**Design review: an antibody Fv against a phage integrase SAM-like domain**

The target is the phage integrase SAM-like domain-containing protein from Bacillaceae, a small helical domain of a kind that helps recombinases hold DNA. The site poses a mixed chemical problem: exposed phenylalanines and a methionine want greasy, well-fitted partners, yet acidic and basic side chains crowd around them and punish a misplaced charge. Structures and verdicts on binding alike come from computation, not from the bench.

Target sequence: MLPHLTPVPIDEYFDKWVNLYKTNISVTTRMHYEYTSRAIRTFFGSKPLQEITRYDYQMFINEFGSNKAKETVEKVNTHIRACVKDAVDEQIIHRDFTRNAKITFTTLAKKPDEKYLH

Starting design, VH then VL: VH: EVQLQQPGPVLVKPGASVRMSCKASGYSITGSQMNWVKQSHGKSLEWIGIIYPLVNYPKYNQKFKGKATLTVDTSSSTAYMELNSLTSEDSAVYYCTRTDIGDSIYGEFNYWGQGTSVTVSS VL: DVVLTQTPLSLPVNIGDQASISCKSTKSVLTSLGRNLLDWYLQKPGQSPQLLIYLASNRYSGVPDRFSGSGSGTDFTLKISRVEAEDLGVYYCFQDRYTNTFGSGTKLEIK

Folding the sequences together gives this model.
């Protein structure tokens, strides 16, 4: 795959992808995508999709999951993987850097009110 | 408790370089981002740049490219900024600050170091 | 690059007055997900800046409800309904949709 001439920031690409493809969704579902958008901005910022490695992504999952429940990590991973597959299909990147990521999460006892979205 | 510790004032000569530290405690430095901000005496705040420690990705304000270098040592939980080719215009207070968008709420809180005063004098 | 222009640059007030500070951006800071990436900070004399408002209108934890933020896109306002002595200092808007940028600053001071 030839390099894309313009870097494509992951944070902007994700937000555009949600707005374009995730229409007619509930307020609750939109808030889950917004949560993923915030996670991307926290850990990757505007790092170009073309510069993100499988190593980077696994480190993200490990750090993000170090204090999160399994379902939270799985949802964020699912959102990012779907977006990255679109970037591969659009030939922005050659390889899916989310492929085969090992989910990491916290299994410590949780209080019933630890949900992060309504 | 989250803290960002910065060293006290430094006096340096024109043309020299200075590297200042920002030691993070009370959280995992890789669980957030680190910003650096310049404030000349009596002047507005200027954003210098940001580093994302987890993925070792620095991004700079164009004005500071070539002037500032942002790095992080995750094993010591310390972010660094190096300023090169110092002139009197580099005399300022330099802050490190965390603009983390916490897990449960947006911008759960924002912590600032107390600032390192750099004086460039012959 | 984005420029954040604040008006006024200096705002003399009496204790108990209402104060209003404007921040205008040369580019919209509203994301495609409908969030305005615009914060307000206060720097009290001799202190580091502190966060007051995030996402244009949300008060940060512990910020009194006399502070309110409003606006969208390119035009934003910070209001203080009744100024107290502890509110004195320099107010900055800040955006992080593009290259992170502080506004020019507004000094709130006693007449």
């Amino acid at each position: 795959m030839l390099p894309h001439l313009t870097p494509v920031p992951i944070d902007e690409y994700f937000d555009k992808w949600v707005n374009l493809y995730k229409t007619n969704i509930s307020v609750t579902t939109r808030m889950h995508y917004e949560y993923t958008s915030r996670a991307i901005r926290t850990f990757f910022g505007s790092k170009p999709l073309q510069e993100i490695t499988r190593y980077d992504y696994q480190m993200f999952i490990n750090e993000f999951g170090s204090n999160k429940a399994k379902e939270t990590v799985e949802k964020v991973n699912t959102h990012i993987r779907a977006c990255v597959k679109d970037a591969v299909d659009e030939q922005i990147i050659h390889r899916d850097f989310t492929r085969n990521a090992k989910i990491t999460f916290t299994t410590l006892a949780k209080k019933p009110d630890e949900k992060y979205l309504h | 408790e989250v803290q960002l510790q910065q060293p006290g004032p430094v006096l340096v000569k024109p043309g020299a370089s200075v590297r200042m530290s920002c030691k993070a405690s009370g959280y995992s430095i890789t669980g957030s981002q680190m910003n650096w901000v310049k404030q000349s005496h009596g002047k507005s705040l200027e954003w210098i740049g940001i580093i994302y420690p987890l993925v070792n990705y620095p991004k700079y304000n164009q004005k500071f490219k070539g002037k500032a270098t942002l790095t992080v040592d995750t094993s010591s939980s310390t972010a660094y900024m190096e300023l090169n080719s110092l002139t009197s215009e580099d005399s300022a207070v330099y802050y490190c600050t965390r603009t983390d968008i916490g897990d449960s709420i947006y911008g759960e809180f924002n912590y600032w170091g107390q600032g390192t005063s750099v004086t460039v004098s012959s | 690059d984005v420029v954040l222009t604040q008006t006024p640059l200096s705002l003399p007030v009496n204790i108990g007055d209402q104060a209003s500070i404007s921040c205008k951006s040369t580019k919209s800071v509203l994301t495609s997900l409908g969030r305005n990436l615009l914060d307000w900070y206060l720097q009290k004399p001799g202190q580091s800046p502190q966060l007051l408002i995030y996402l244009a209108s949300n008060r940060y934890s512990g910020v009194p409800d006399r502070f309110s933020g409003s606006g969208s896109g390119t035009d934003f306002t910070l209001k203080i309904s009744r100024v107290e002595a502890e509110d004195l200092g320099v107010y900055y808007c800040f955006q992080d949709r593009y290259t992170n940028t502080f506004g020019s600053g507004t000094k709130l001071e006693i007449k």

Numbering runs sequentially along each chain. On the target, Phe43, Phe44, Met59 and Phe60 form the greasy patch. Glu63 and Asp56 lie beside it, Ser46, Lys47 and Pro48 form a loop at one edge, and Asp15, Glu34, Arg38 and Arg41 supply charge elsewhere. The starting design is the first incumbent.

1. The candidate with Gly31→Asp (CDR-H1) and Ser104→Leu (CDR-H3) in VH and Arg35→Ser (CDR-L1) in VL is predicted to engage the target far less strongly than the incumbent, which stays. In the incumbent, Gly31 only grazes target Thr42, Phe43 and Glu63, Ser104 has no lasting contact, and Arg35 forms a salt bridge with target Glu34. The model finds no dependable placement for the new side chains. A likely factor is charge: Asp31 brings a negative group near acidic Glu63, while Ser35 cannot pair with Glu34.

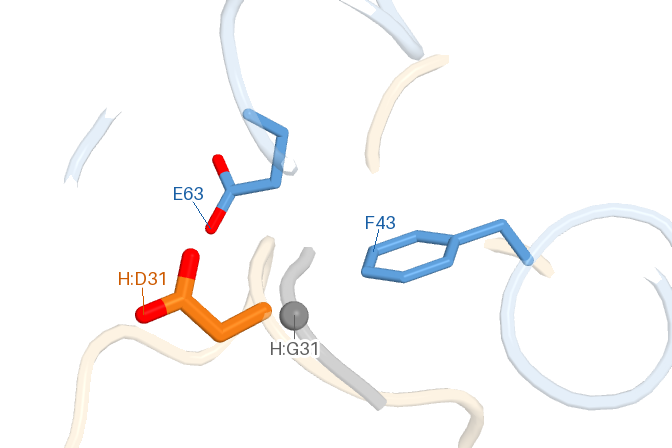
Old side chain in gray, new one in orange and target residues in blue: VH Gly31→Asp, laid onto the incumbent's pose, near Phe43 and Glu63. In every panel, a dashed line is a polar contact in that particular model; the text goes by what most predictions agree on, which may be fewer bonds.

2. If the incumbent takes Thr30→His in CDR-H1 of VH and Arg35→Asn in CDR-L1 of VL, it is expected to bind the target less strongly, so it is kept unchanged. Thr30 hydrogen-bonds to target Glu63; His30 rests against that residue without the bond. Arg35 gives up its salt bridge with target Glu34, and Asn35 makes only slight contact there. Asn carries no charge, which probably explains the lost pairing, though the two changes cannot be separated.

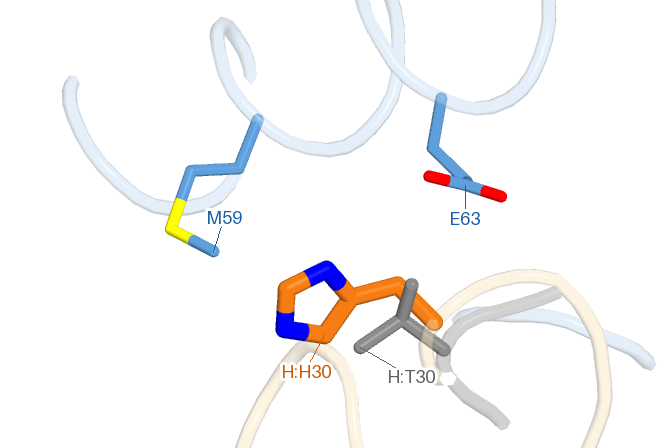
VH Thr30→His, with target residues Met59 and Glu63.

3. The next candidate is built from the incumbent with three VH changes: Thr30→Asp and Gln33→Ile in CDR-H1, and Lys59→Glu in CDR-H2. Toward the target, it is modelled as much the weaker binder, and the incumbent stays. Thr30 and Lys59 had hydrogen bonds to target Glu63 and Ser46, while Gln33 touched Arg41 and Thr42 lightly. No reliable pose emerges for the replacements. Asp30 plausibly suffers from like charge beside Glu63.

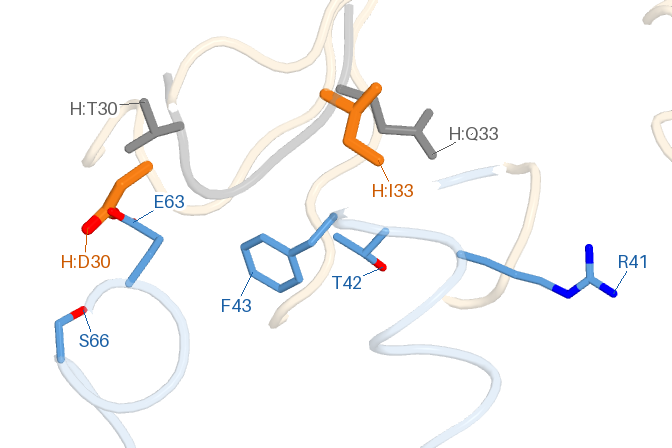
VH Thr30→Asp and Gln33→Ile, laid onto the incumbent's pose, with target residues Arg41, Thr42, Phe43, Glu63 and Ser66.

4. Grafting Thr30→Leu (CDR-H1), Leu54→Val (CDR-H2) and Glu108→Asp (CDR-H3) onto the incumbent's VH is predicted to improve its grip on the target; this candidate becomes the new incumbent. Leu30 swaps a hydrogen bond to target Glu63 for contact with Met59 and the side of Glu63. Val54 still meets Phe43, Met59, Phe60 and Glu63, as Leu54 did, and residue 108 has no steady contact either way. Gln33 gains a hydrogen bond to the backbone of Thr42, while Ser28 loses one to Glu63. Greasy Leu30 beside Met59 is a reasonable partial explanation.

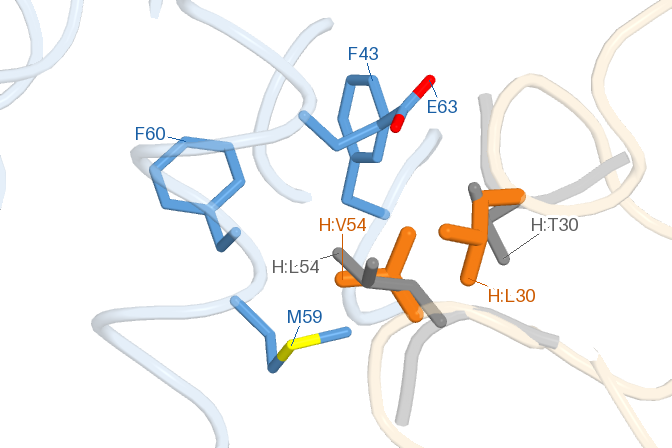
VH Thr30→Leu and Leu54→Val, with target residues Phe43, Met59, Phe60 and Glu63.

5. The candidate with Val55→Thr and Lys59→Arg, both in CDR-H2 of VH, binds the target far worse, probably, and the incumbent stays. Val55 nestles against target Phe44, Lys47 and Asp56, and its backbone hydrogen-bonds to Lys47. Thr55 keeps Phe44 and Asp56 but loses both links to Lys47. Arg59 gains a hydrogen bond to Ser46, where Lys59 had only light contact. The pose moves, and Val54 no longer reaches Phe60. Thr is close to Val in size but more polar, which may suit this greasy spot less well.

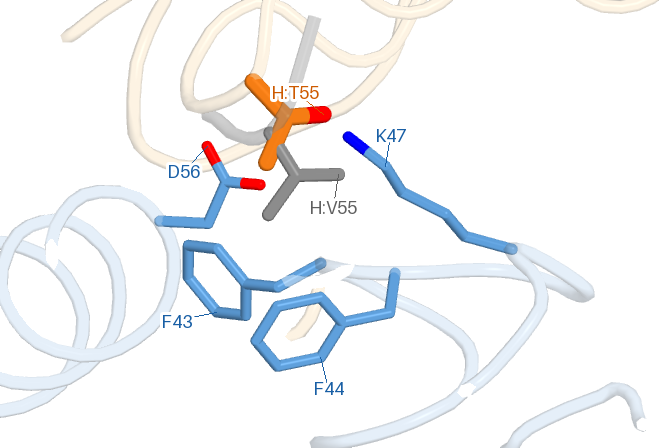
VH Val55→Thr, with target residues Phe43, Phe44, Lys47 and Asp56.

6. Checked in silico, Leu30→Ile and Gly31→Tyr in CDR-H1 of VH, with Arg35→Lys in CDR-L1 of VL, look like a severe binder downgrade; the incumbent stays. Leu30 covers target Met59 and Glu63, whereas Ile30 holds nothing steadily. Tyr31, like Gly31, only brushes Glu63. Arg35, which in this incumbent sits near like-charged Arg38, becomes a Lys without steady contact. The pose also shifts. Since Ile is as greasy as Leu, side-chain shape may matter at position 30.

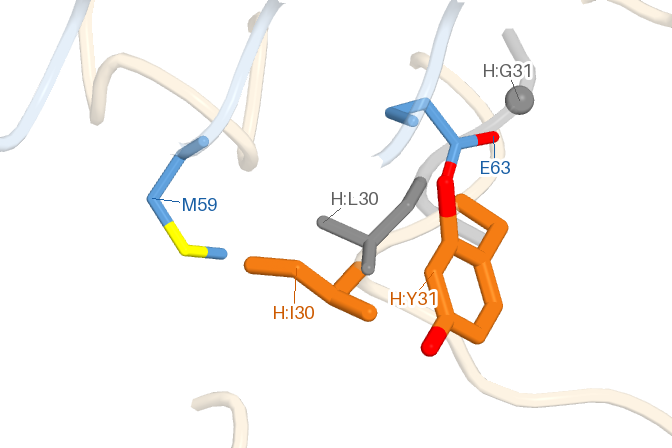
VH Leu30→Ile and Gly31→Tyr, with target residues Met59 and Glu63.

7. The candidate with three VH changes, Leu30→Tyr in CDR-H1 and Tyr52→Phe and Val54→Trp in CDR-H2, is predicted to engage the target far less strongly than the incumbent, which stays. Tyr52 lies against target Thr42, Phe43, Phe44 and Gly45, while Leu30 and Val54 cover the neighbouring Met59, Phe60 and Glu63. No trustworthy pose is found for the new residues. Trp is much larger than Val, so crowding at position 54 is a plausible cause.

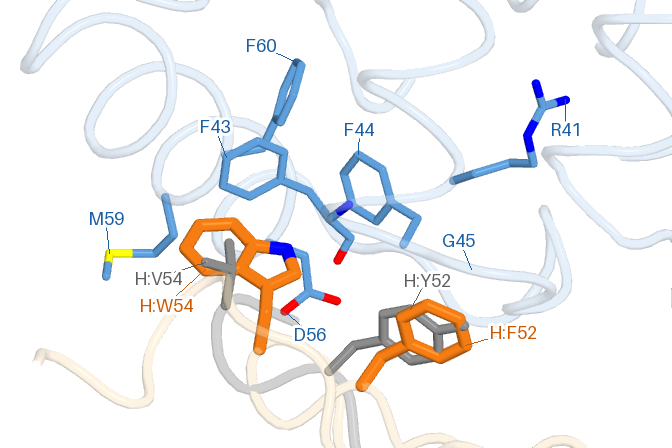
VH Tyr52→Phe and Val54→Trp, with target residues Arg41, Phe43, Phe44, Gly45, Asp56, Met59 and Phe60.

8. If the incumbent's VH takes Val54→Leu and Val55→Thr in CDR-H2 and Tyr106→Phe in CDR-H3, it is expected to bind the target far less strongly, so the incumbent stays. Leu54 keeps Val54's contacts and adds target Phe44. Thr55 keeps Lys47 and Asp56 but loses Phe44 and the backbone hydrogen bond to Lys47. Phe106 moves from Arg41 to Arg38, and Tyr57 lets go of Ser46 and Pro48. Other contacts appear, including a Ser28 hydrogen bond to Glu63, so the tally alone does not account for so large a drop.

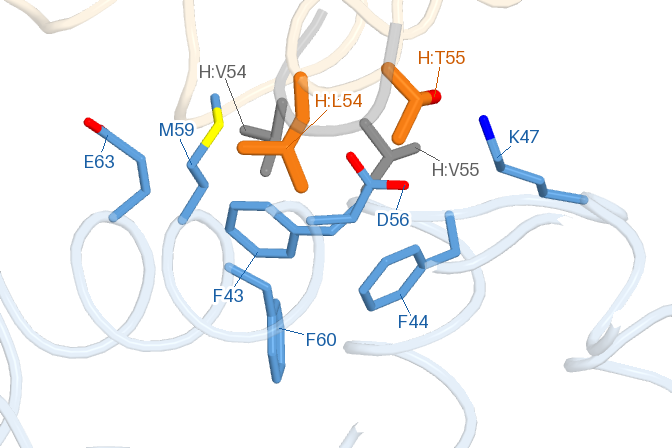
VH Val54→Leu and Val55→Thr, with target residues Phe43, Phe44, Lys47, Asp56, Met59, Phe60 and Glu63.

9. Another candidate is built from the incumbent with Val55→Ile in CDR-H2 of VH and Arg35→Val in CDR-L1 of VL. Toward the target, it is modelled as much the weaker binder, and the incumbent stays. Val55 had its contacts with target Phe44, Lys47 and Asp56, plus the backbone hydrogen bond to Lys47; Arg35 had only the nearby like charge of Arg38. Neither new residue can be placed reliably. Ile is slightly larger than Val, so a tight fit at position 55 is possible but unproven.

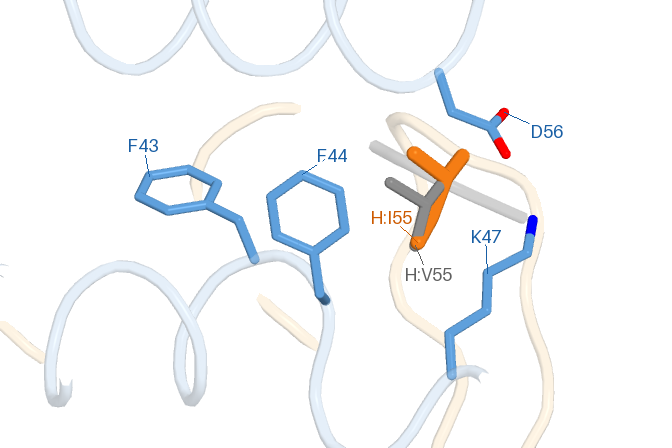
VH Val55→Ile, laid onto the incumbent's pose, with target residues Phe43, Phe44, Lys47 and Asp56.

10. Grafting Val54→Leu (CDR-H2) in VH with Leu33→Phe and Leu37→Tyr (both CDR-L1) in VL onto the incumbent is predicted to improve its grip on the target, and the candidate becomes the new incumbent. Leu54 meets the same four target residues as Val54. Leu33 scarcely reached Glu34, but Phe33 spreads over Asp15, Val18, Arg30, Tyr33, Glu34 and Ser37. Tyr37 gains contact with Arg41, and Arg35 again lies against Glu34. Ser28 regains its hydrogen bond to Glu63, while Gln33 in VH loses the one to Thr42. The larger aromatic surface of Phe33 probably contributes.

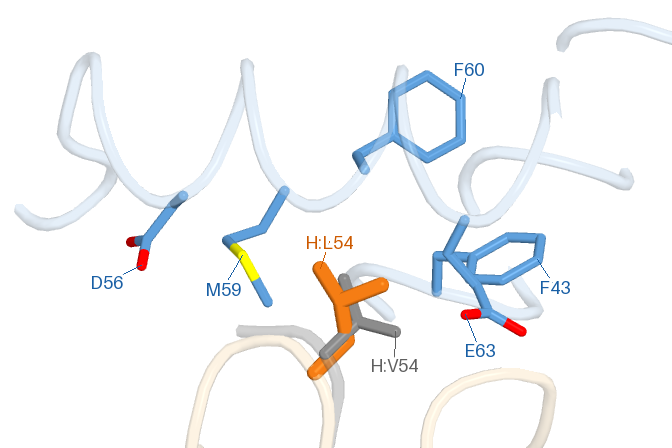
VH Val54→Leu, with target residues Phe43, Asp56, Met59, Phe60 and Glu63.

11. The candidate with Ile105→Pro in CDR-H3 of VH and Phe33→Ile in CDR-L1 of VL binds the target far worse, probably; the incumbent stays. Phe33's broad contact shrinks to a light touch on target Glu34, and Arg35 loses its salt bridge with that residue. Pro105 has little of Ile105's contact with Arg38. The pose shifts too. Ile lacks the flat aromatic ring of Phe, a likely reason for the smaller footprint in VL.

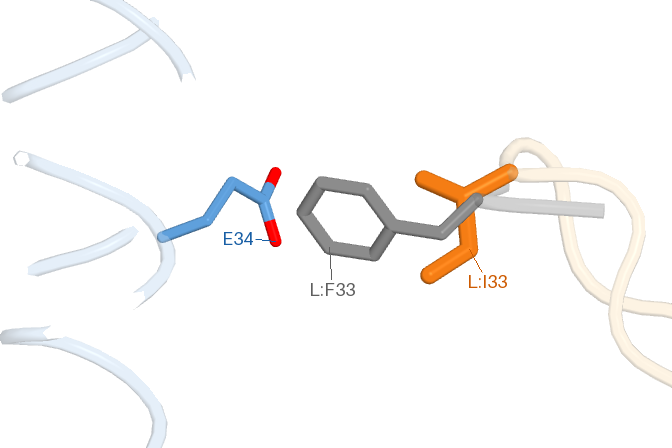
VL Phe33→Ile, with the old binder laid onto the new pose, near target residue Glu34.

12. Checked in silico, Tyr57→His in CDR-H2 and Ile105→Asp in CDR-H3, both in VH, look like a binder downgrade, and the incumbent stays. Tyr57 covers target Ser46, Lys47 and Pro48; His57 keeps the first two and loses Pro48. Lys59 also loses its hydrogen bond to Ser46. Asp105 touches Arg38 only lightly, despite their opposite charges. His is smaller than Tyr, which may explain the reduced reach across the loop.

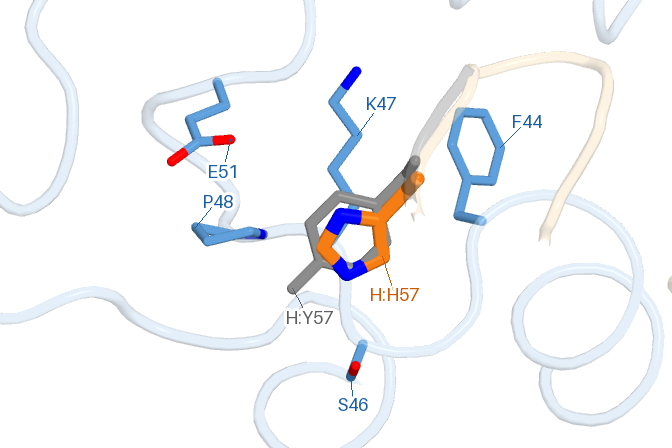
VH Tyr57→His, with target residues Phe44, Ser46, Lys47, Pro48 and Glu51.

13. The candidate with Leu54→Phe and Val55→Thr in CDR-H2 and Tyr106→Phe in CDR-H3, all in VH, is predicted to engage the target far less strongly than the incumbent, which stays. Phe54 gains target Phe44 but gives up Glu63. Thr55 keeps only Phe44, losing Lys47 and Asp56. Phe106 touches Glu34 as well as Arg38, and Ile101 finds new contacts, but the pose shifts and Tyr52 and Tyr57 each lose part of their hold. Phe54's extra bulk may disturb the fit.

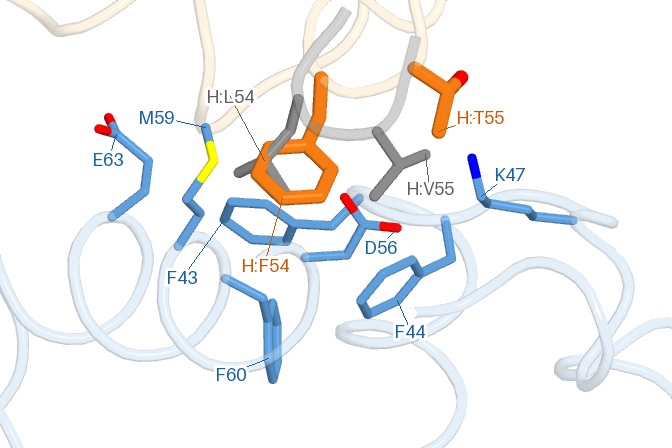
VH Leu54→Phe and Val55→Thr, with target residues Phe43, Phe44, Lys47, Asp56, Met59, Phe60 and Glu63.

14. If the incumbent's VH takes Ser28→His in CDR-H1 and Phe109→Lys in CDR-H3, it is expected to bind the target more strongly, and the candidate becomes the new incumbent. His28 keeps Ser28's hydrogen bond to target Glu63 and adds side-chain contact with it. The backbone of Gly31 now hydrogen-bonds to Glu63 too, Ser104 hydrogen-bonds to Arg38, and Ile105 reaches Phe64. Residue 109 has no steady contact before or after. His is larger than Ser and still polar, which plausibly suits Glu63.

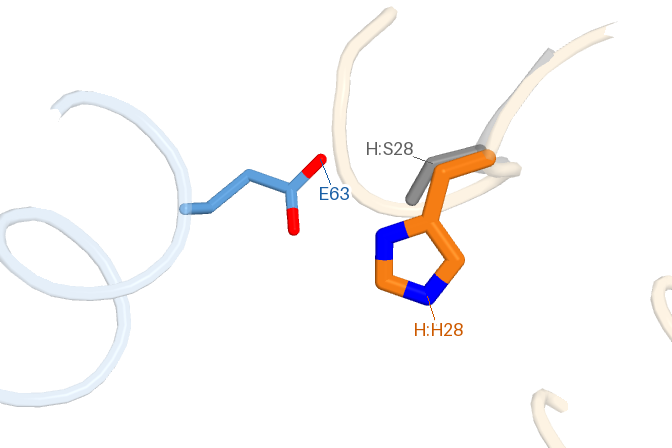
VH Ser28→His, with target residue Glu63.

This last incumbent is the best design overall, predicted to bind far more strongly than the starting one.

Final design, VH then VL: VH: EVQLQQPGPVLVKPGASVRMSCKASGYHILGSQMNWVKQSHGKSLEWIGIIYPLVNYPKYNQKFKGKATLTVDTSSSTAYMELNSLTSEDSAVYYCTRTDIGDSIYGDKNYWGQGTSVTVSS VL: DVVLTQTPLSLPVNIGDQASISCKSTKSVLTSFGRNYLDWYLQKPGQSPQLLIYLASNRYSGVPDRFSGSGSGTDFTLKISRVEAEDLGVYYCFQDRYTNTFGSGTKLEIK

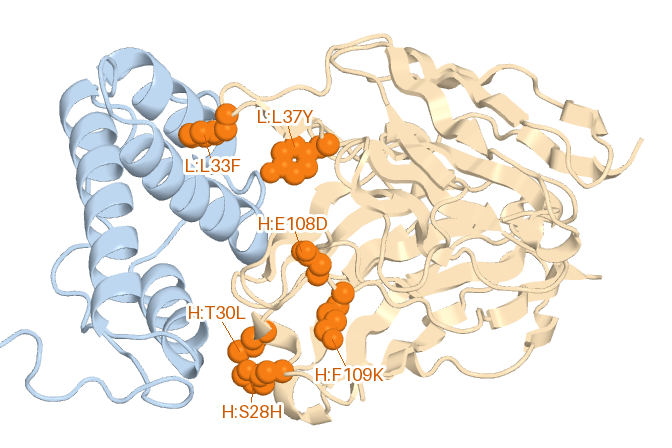
The whole final complex, with the target in pale blue, the binder in pale orange and the side chains that differ from the start as orange spheres.

What this target wants, as far as the predictions show, is a closely fitted greasy centre with polar and charged contacts placed around it. Every candidate combined changes, so these lessons are leanings, not isolated effects. In VH, the predictions favor a mid-sized aliphatic at position 54, where both Leu and Val appear in improved candidates, while Phe and Trp appear only in weaker ones. They favor Val55, since Thr and Ile came only with large losses, and Leu30 over the His, Asp, Ile and Tyr tried there. Tyr52 and Tyr57 are worth keeping for the phenylalanines and the Ser46 to Pro48 loop.

Near Glu63, the predictions favor His28 and an unchanged Gly31, and advise against acids at positions 30 and 31. In CDR-H3, they favor keeping Ile105, which contacts Tyr35, Ala39 and Phe64 in the final model, and Tyr106, which hydrogen-bonds to Glu63; Asp103 also pairs with Arg38 there.

In VL, the predictions favor a broad aromatic at position 33, with Tyr37 beside Arg41. They also favor Arg35, which can pair with Glu34 despite the nearby Arg38: Ser, Asn, Lys and Val all appeared in weaker candidates. Asp96 adds a salt bridge to Arg41. Above all, avoid oversized groups against the greasy patch, polar swaps at Val55, and negative charge facing Glu63.